Design review of a nanobody against KhpA

The site on KhpA, an RNA-binding protein from the bacterial candidate phyla, posed a problem of mixed chemistry. It included an acidic loop, along with strands and helices in which nonpolar side chains lay among lysines and arginines. A binder had to cover this surface while compensating for any charges it took out of water.

The target sequence, possibly a single domain of the protein: MEDLLKYILEQIASSPEKIKVERSDEEAATVFTINAKDEDKGKIIGKGGKNIKAIRDIVSIIARKENKRVFLKVE

The starting nanobody (VHH): QVQLVESGGALVQPGGSLRLSCAASGFISSDAYSRWYRQAPGKEREWVAGMPDRGRTTSYEDSVKGRFTISRDDARNTVYLQMNSLKPEDTAVYYCNVLDYIDYWGQGTQVTVSS

This is the structural model for those sequences.
């Protein structure tokens, strides 16, 4: 999951070297915290959160094996 | 922009009950992850309860299982924490948290359990 997420984000970002992803496992959910250069945050989120929601949906397909919800947080 | 306001914190005797409310002002996605945290004096903030969906799945810290219940009312745009059988060790400031792709936090409501 984390590798796929980072790969997708790096394809969107103007500064892919500044992309950092941290994973936090909770009892019923996995939370990925995304750090990026400020100019890339808008690209990652997209208008009305359209991009970040699509990215979460893709990652969530993999997470079905773990029976946990996936959440993405942009810092 | 979403703002969260907690209410319902009070002074209660051991064995008592309280219901905390977390009213949101603004749009909250149906997919948002609702959580409650608490912070006792001199301690680190700790997770209490989580609801990563509309109530199909809930999870609780071990010391509150069977006593606390997280829920939400979509029509009122409000998340609740029902706290029963309260103990002095439940004394803390309780914080509401909602995660969409940004963490939203309330300012907290004080719960004090003392005789």
């Amino acid at each position: 999951m984390e590798d796929l997420l980072k790969y997708i984000l790096e394809q969107i970002a103007s500064s892919p070297e500044k992309i950092k992803v941290e994973r936090s496992d909770e009892e019923a959910a996995t939370v990925f915290t995304i750090n990026a250069k400020d100019e890339d945050k808008g690209k990652i989120i997209g208008k009305g959160g359209k991009n970040i929601k699509a990215i979460r949906d893709i990652v969530s397909i993999i997470a079905r094996k773990e029976n946990k919800r996936v959440f993405l947080k942009v810092e | 922009q979403v703002q969260l306001v907690e209410s319902g914190g009070a002074l209660v005797q051991p064995g008592g009950s309280l219901r905390l409310s977390c009213a949101a002002s603004g749009f909250i996605s149906s997919d948002a992850y609702s959580r409650w945290y608490r912070q006792a004096p001199g301690k680190e903030r700790e997770w209490v309860a989580g609801m990563p969906d509309r109530g199909r799945t809930t999870s609780y810290e071990d010391s509150v299982k069977g006593r606390f219940t997280i829920s939400r009312d979509d029509a009122r745009n409000t998340v609740y924490l029902q706290m029963n059988s309260l103990k002095p060790e439940d004394t803390a400031v309780y914080y509401c948290n909602v995660l969409d792709y940004i963490d939203y936090w309330g300012q907290g409501t004080q719960v004090t359990v003392s005789s």

All structures and outcomes here came from a structural model, so they are plausible predictions that no measurement has checked. Residues are numbered sequentially along each chain, not by an antibody scheme. Each step edited the running best, at first the starting nanobody, in its binding loops CDR1, CDR2 or CDR3.

Step 1. I102F put an aromatic ring in CDR3, where the isoleucine had only grazed target V74. The edit was predicted to be neutral and was not kept. F102 lay against target I45 and V74, while binder Y101 left target I45 and G49 for K53, R56 and L72. The larger ring seemed to redistribute contact between neighbours without a net gain.

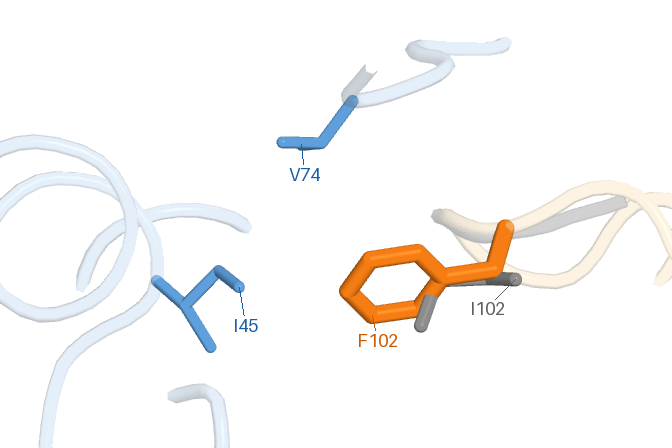
I102F beside target I45 and V74, with the old side chain in gray, the new one in orange and target residues in blue. In every panel, a dashed line is a polar contact in that particular model; only those that persist from model to model count as bonds in the text.

Step 2. P52Q replaced a CDR2 proline that rested against target A28, R69 and F71 and made a backbone hydrogen bond to R69. The variant was a poorer predicted binder and was dropped. Q52 still touched R69 and F71 and hydrogen-bonded to the backbone of A28, and binder D53 gained a salt bridge with R69. These gains apparently did not repay the loss of the proline's compact fit and backbone hydrogen bond.

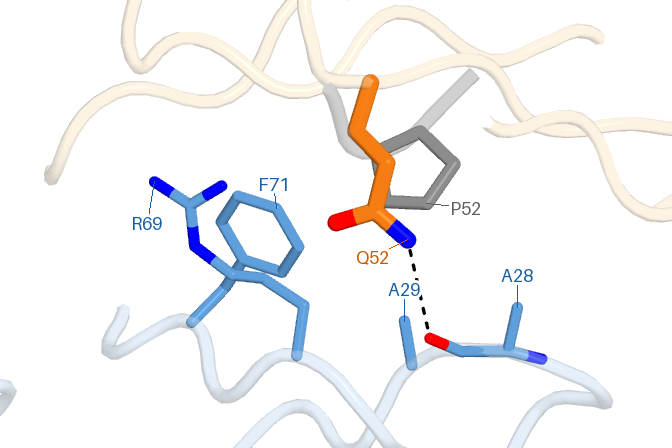
P52Q with target A28, A29, R69 and F71.

Step 3. Y101G removed a CDR3 side chain that lay against target I45, G49 and I52, at a position whose backbone hydrogen-bonded to that of target V74. It underperformed the running best in silico and was set aside. Glycine kept the backbone bond but none of the packing, which suggested that the ring's cover of this nonpolar patch mattered in itself. Added loop flexibility may also have been a cost.

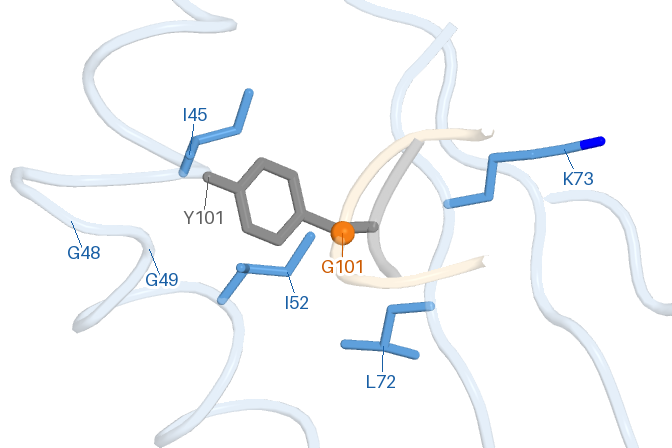
Y101G with target I45, G48, G49, I52, L72 and K73.

Step 4. P52K placed a long, positive side chain where the CDR2 proline met target A28, R69 and F71. The result was far inferior by the score, and the proline stayed. The model could not place this variant reliably, so there were no new contacts to read. Repulsion from target R69, added to the loss of the compact ring, could explain why lysine fared worse than glutamine.

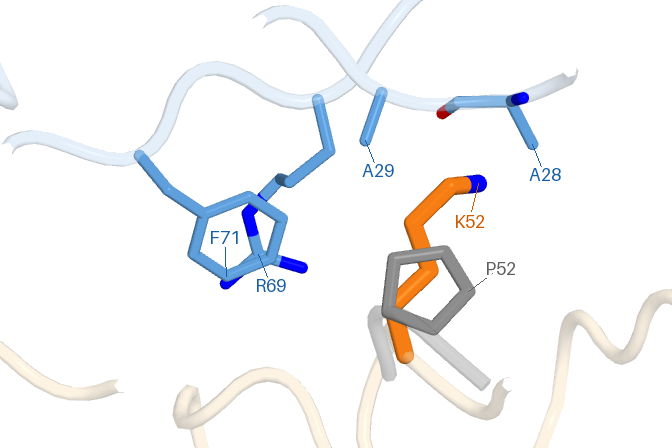
P52K with target A28, A29, R69 and F71.

Step 5. P52D put a short, negative side chain in the same spot against target A28, R69 and F71. The variant was about level with the running best by the score and did not replace it. D52 only brushed R69 and F71, but binder D53 formed a salt bridge with R69, and binder Y101 moved from target I45 and G49 to K53 and R56. Negative charge near R69 probably offset the lost packing, in keeping with aspartate faring better than glutamine and much better than lysine.

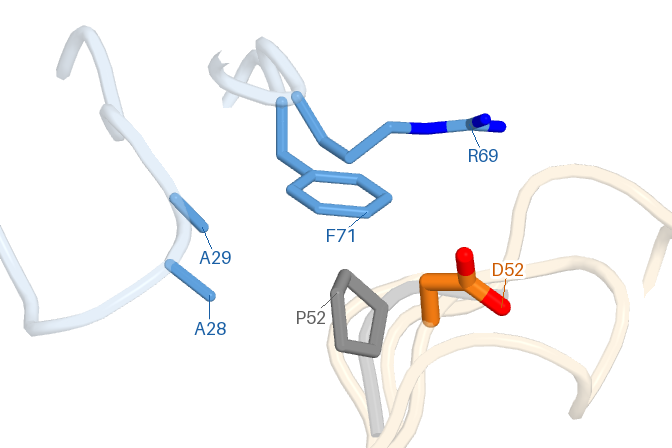
P52D with target A28, A29, R69 and F71.

Step 6. D103E lengthened by one methylene a CDR3 acid that lay against target K73 and formed a salt bridge with it. This was a better predicted binder, and it became the running best. E103 made the same kinds of contact with the same lysine, so the contacts alone did not explain the gain. The extra reach may have allowed a less strained ion pair.

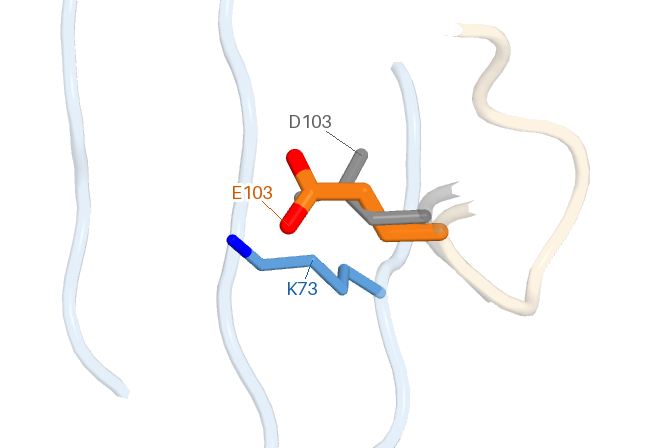
D103E with target K73.

Step 7. R54D reversed the charge of a CDR2 residue that had no consistent contact with the target. Its effect was predicted to be neutral, and the arginine was retained. The aspartate found no partner either, so in this form of the loop the position was probably too exposed for its charge to matter much.

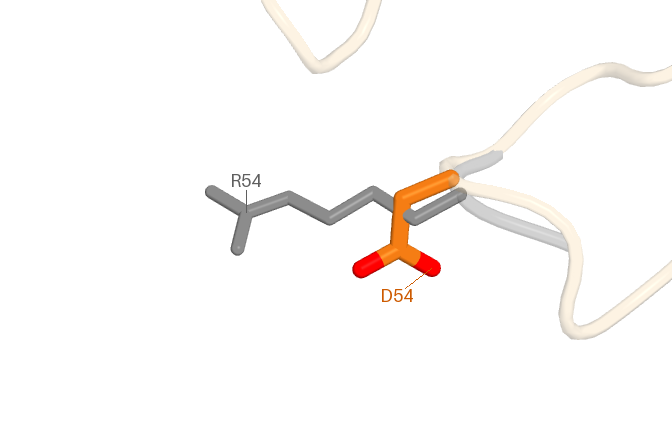
R54D, with no target residue near enough to be drawn.

Step 8. R35I exchanged the CDR1 arginine that formed a salt bridge with target E26 for a branched, nonpolar residue. The edit was predicted to be strongly deleterious and was discarded. No dependable bound arrangement emerged. Isoleucine could offer neither charge nor hydrogen bonds to E26, and the likely cost was an acid left in the interface without its countercharge.

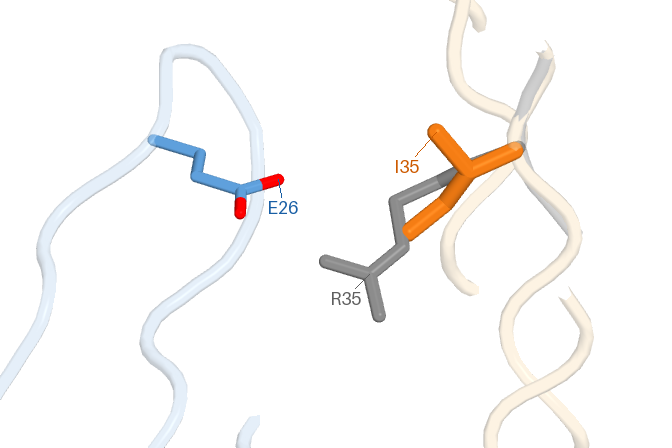
R35I, overlaid on the earlier design's pose, with target E26.

Step 9. D100I made a CDR3 position nonpolar where the aspartate had lightly touched target L72. It performed about as well as the running best in silico and was not carried forward. The isoleucine also only skimmed L72, although binder D31 gained packing against target R56. The side chain appeared too peripheral for added hydrophobicity to pay.

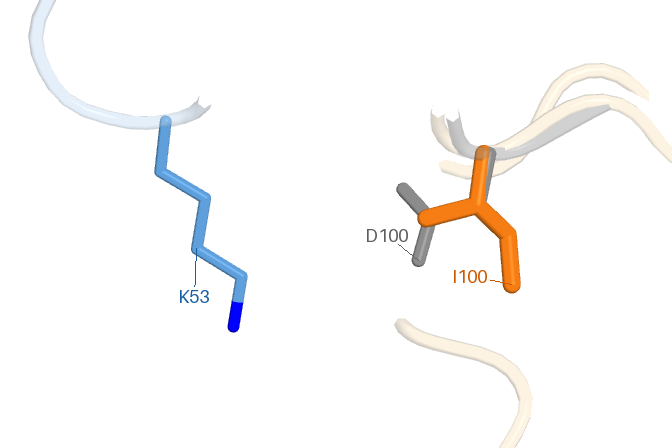
D100I with target K53.

Step 10. Y101P substituted proline for the CDR3 tyrosine that covered target I45, G49 and I52 and paired with the backbone of V74. The variant was inferior by the score, so the tyrosine remained. Proline preserved the backbone bond and the contact with I52, but not those with I45 and G49, and binder L99 came away from target V31. Since both flexible glycine and rigid proline fell short, the missing large side chain was the simplest shared explanation.

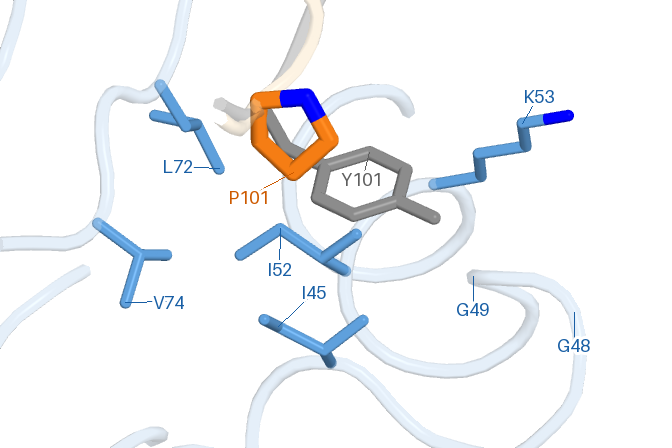
Y101P with target I45, G48, G49, I52, K53, L72 and V74.

Step 11. P52A, D53N, R54D and G55D rewrote a stretch of CDR2. P52 had rested against target A28, R69 and F71, D53 had grazed R69, and R54 and G55 had lacked lasting contacts. The combination outperformed the running best in silico, and all four edits were carried forward. D54 and D55 each formed a salt bridge with target R69, A52 leaned on that arginine, and N53 had no stable partner. Elsewhere, binder D31 gained a salt bridge with target K53 and a backbone hydrogen bond to R56, and binder framework residue W47 hydrogen-bonded to target E26. Gathering acids around R69 was a plausible source of the gain, but no single edit could be credited. R54D alone had been neutral, so its new salt bridge presumably depended on the changes around it.

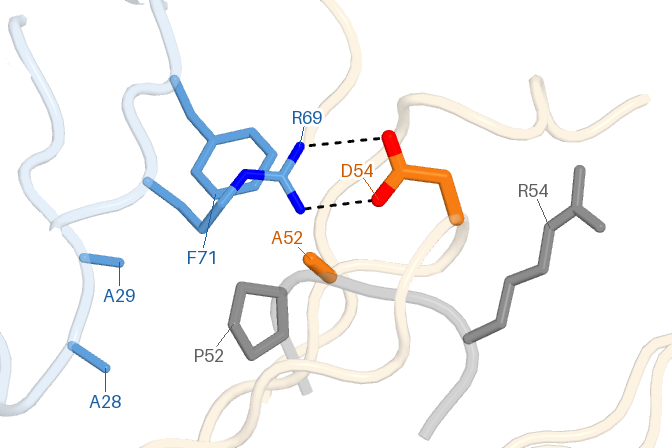
P52A and R54D with target A28, A29, R69 and F71.

Step 12. L99V shortened a CDR3 side chain that touched target V31 and K73. The edit was predicted to be beneficial and joined the running best. V99 retained only the K73 contact. Binder A52 gained contact with target F71, and binder Y101 traded target I45 for R56. Binder D31 lost its new bonds to K53 and R56, and binder R35 came close to the like-charged target K73. This mixed balance did not readily explain the improvement, though the smaller residue may have let the whole interface settle differently.

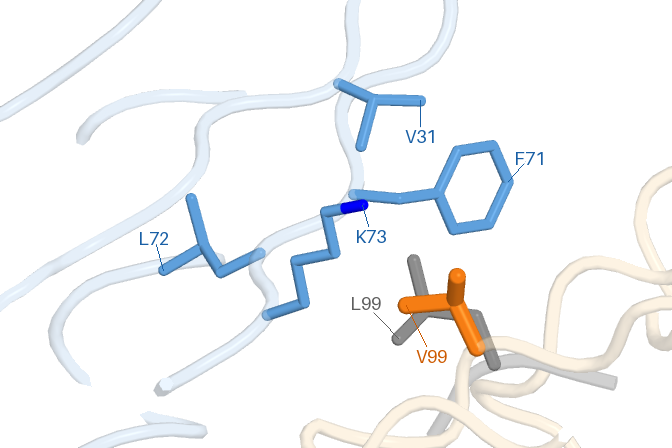
L99V with target V31, F71, L72 and K73.

Step 13. D55E added a methylene to a CDR2 acid that formed a salt bridge with target R69. The variant was a far poorer predicted binder and was rejected. E55 made only glancing contact with R69, and binder Y101 lost its contact with target R56. Because the charge was unchanged, the placement of the carboxylate was the likely issue. The same substitution had helped at binder position 103, so the preferred length of an acid seemed to depend on local geometry.

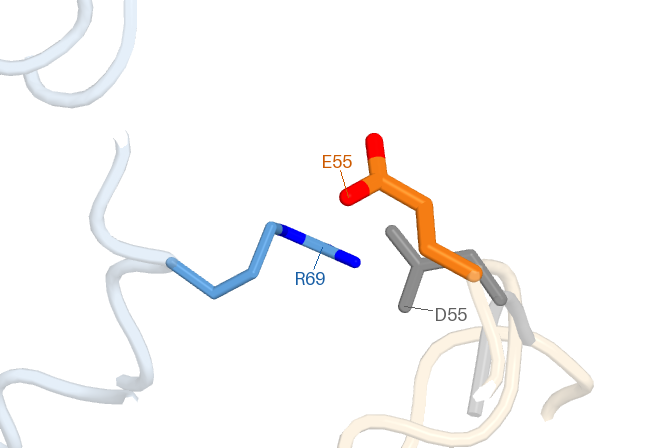
D55E with target R69.

Step 14. R35E reversed the charge of the CDR1 arginine, which paired with target E26 but also sat near the positive target K73. It underperformed by a wide margin in silico, and the arginine stayed. The model found no convincing way to seat the variant. An acid here would probably repel E26, and together with the isoleucine result this suggested that pairing with E26 mattered far more than relieving repulsion from K73.

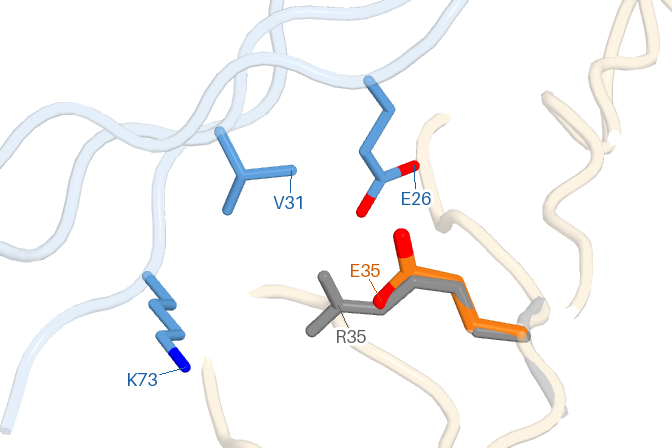
R35E, overlaid on the earlier design's pose, with target E26, V31 and K73.

Step 15. S34M, D55G, T57S and D100R altered all three binder loops. In CDR2, D55 had formed a salt bridge with target R69 and T57 had lain against it, while S34 in CDR1 and D100 in CDR3 had no regular partners. The set was predicted to be strongly deleterious, and none of it was kept. M34 and G55 made no lasting contact, S57 brushed target A28 and R69, and R100 grazed target L72. Binder W47 lost its hold on target E26, and binder S59 lost its hydrogen bond to the A28 backbone. New contacts from binder N53 to target F71, D54 to R69, and the Y101 backbone to that of L72 did not compensate. Losing the D55 salt bridge was a reasonable suspect, given step 13, but its effect was not isolated.

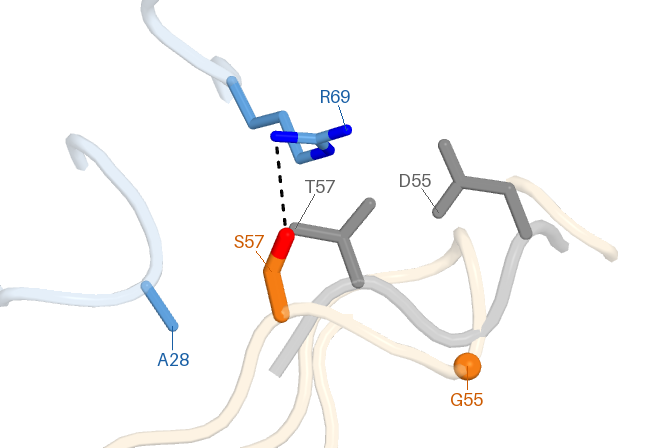
T57S and D55G with target A28 and R69.

Step 16. D31N, Y33W, S59K and Y101W changed residues across the binding face. In CDR1, D31 had formed a salt bridge with target R56, and Y33 had hydrogen-bonded to target E26 while nestling against E26, A29, V31 and F71. In CDR2, S59 had touched target E27 and bonded to the A28 backbone. In CDR3, Y101 had contacted target I52, K53, R56 and L72 and paired with the V74 backbone. The variant was far inferior by the score, and the running best stood. It had no reliable modelled complex. Crowding by the tryptophans or lysine, or loss of the D31 charge, could each have contributed, and their effects could not be separated.

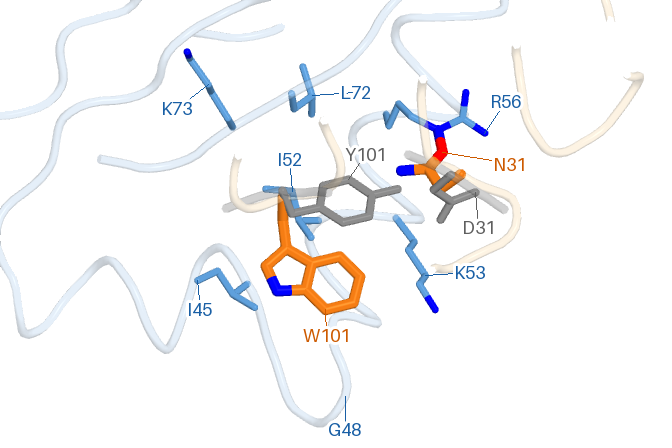
Y101W and D31N with target I45, G48, I52, K53, R56, L72 and K73.

The best design overall was the one reached in step 12, carrying P52A, D53N, R54D, G55D, L99V and D103E. It was a far better predicted binder than the starting nanobody, and its interface was modelled with confidence.

Its sequence: QVQLVESGGALVQPGGSLRLSCAASGFISSDAYSRWYRQAPGKEREWVAGMANDDRTTSYEDSVKGRFTISRDDARNTVYLQMNSLKPEDTAVYYCNVVDYIEYWGQGTQVTVSS

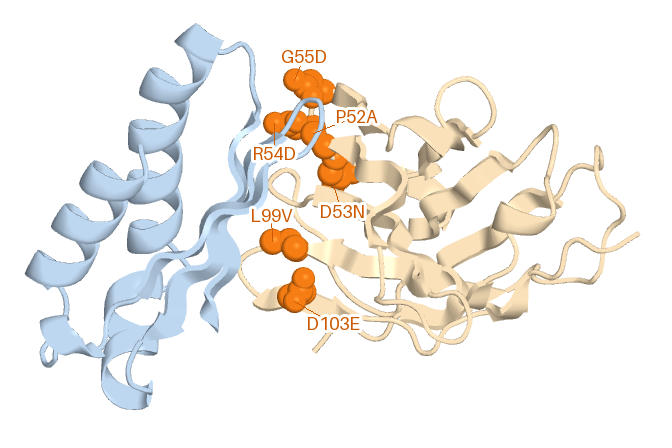
The whole final complex, with the target in pale blue, the binder in pale orange and side chains that differ from the start as orange spheres.

The predictions favored a binder that matched the target's charges patch by patch. At the acidic loop, this meant arginine at binder position 35 to pair with target E26. Binder Y33 and W47 also hydrogen-bonded to E26, and binder S59, Y60 and K65 engaged target E27, though none of these supporting residues was tested alone. Opposite the basic residues, the favored design placed acids: aspartates at 54 and 55 for target R69, glutamate at 103 for target K73, and the original aspartate at 31 for target R56.

For packing, the predictions favored tyrosine at binder position 101, with its ring against target I52 and its backbone bonded to V74, and valine over leucine at 99. Binder Y33 covered target V31 and F71, and a compact residue at 52 also met F71. They disfavored a nonpolar or acidic residue at 35, glutamine and especially lysine at 52, glutamate in place of aspartate at 55, and glycine or proline at 101. Added nonpolar bulk at 100 or 102 brought no predicted gain.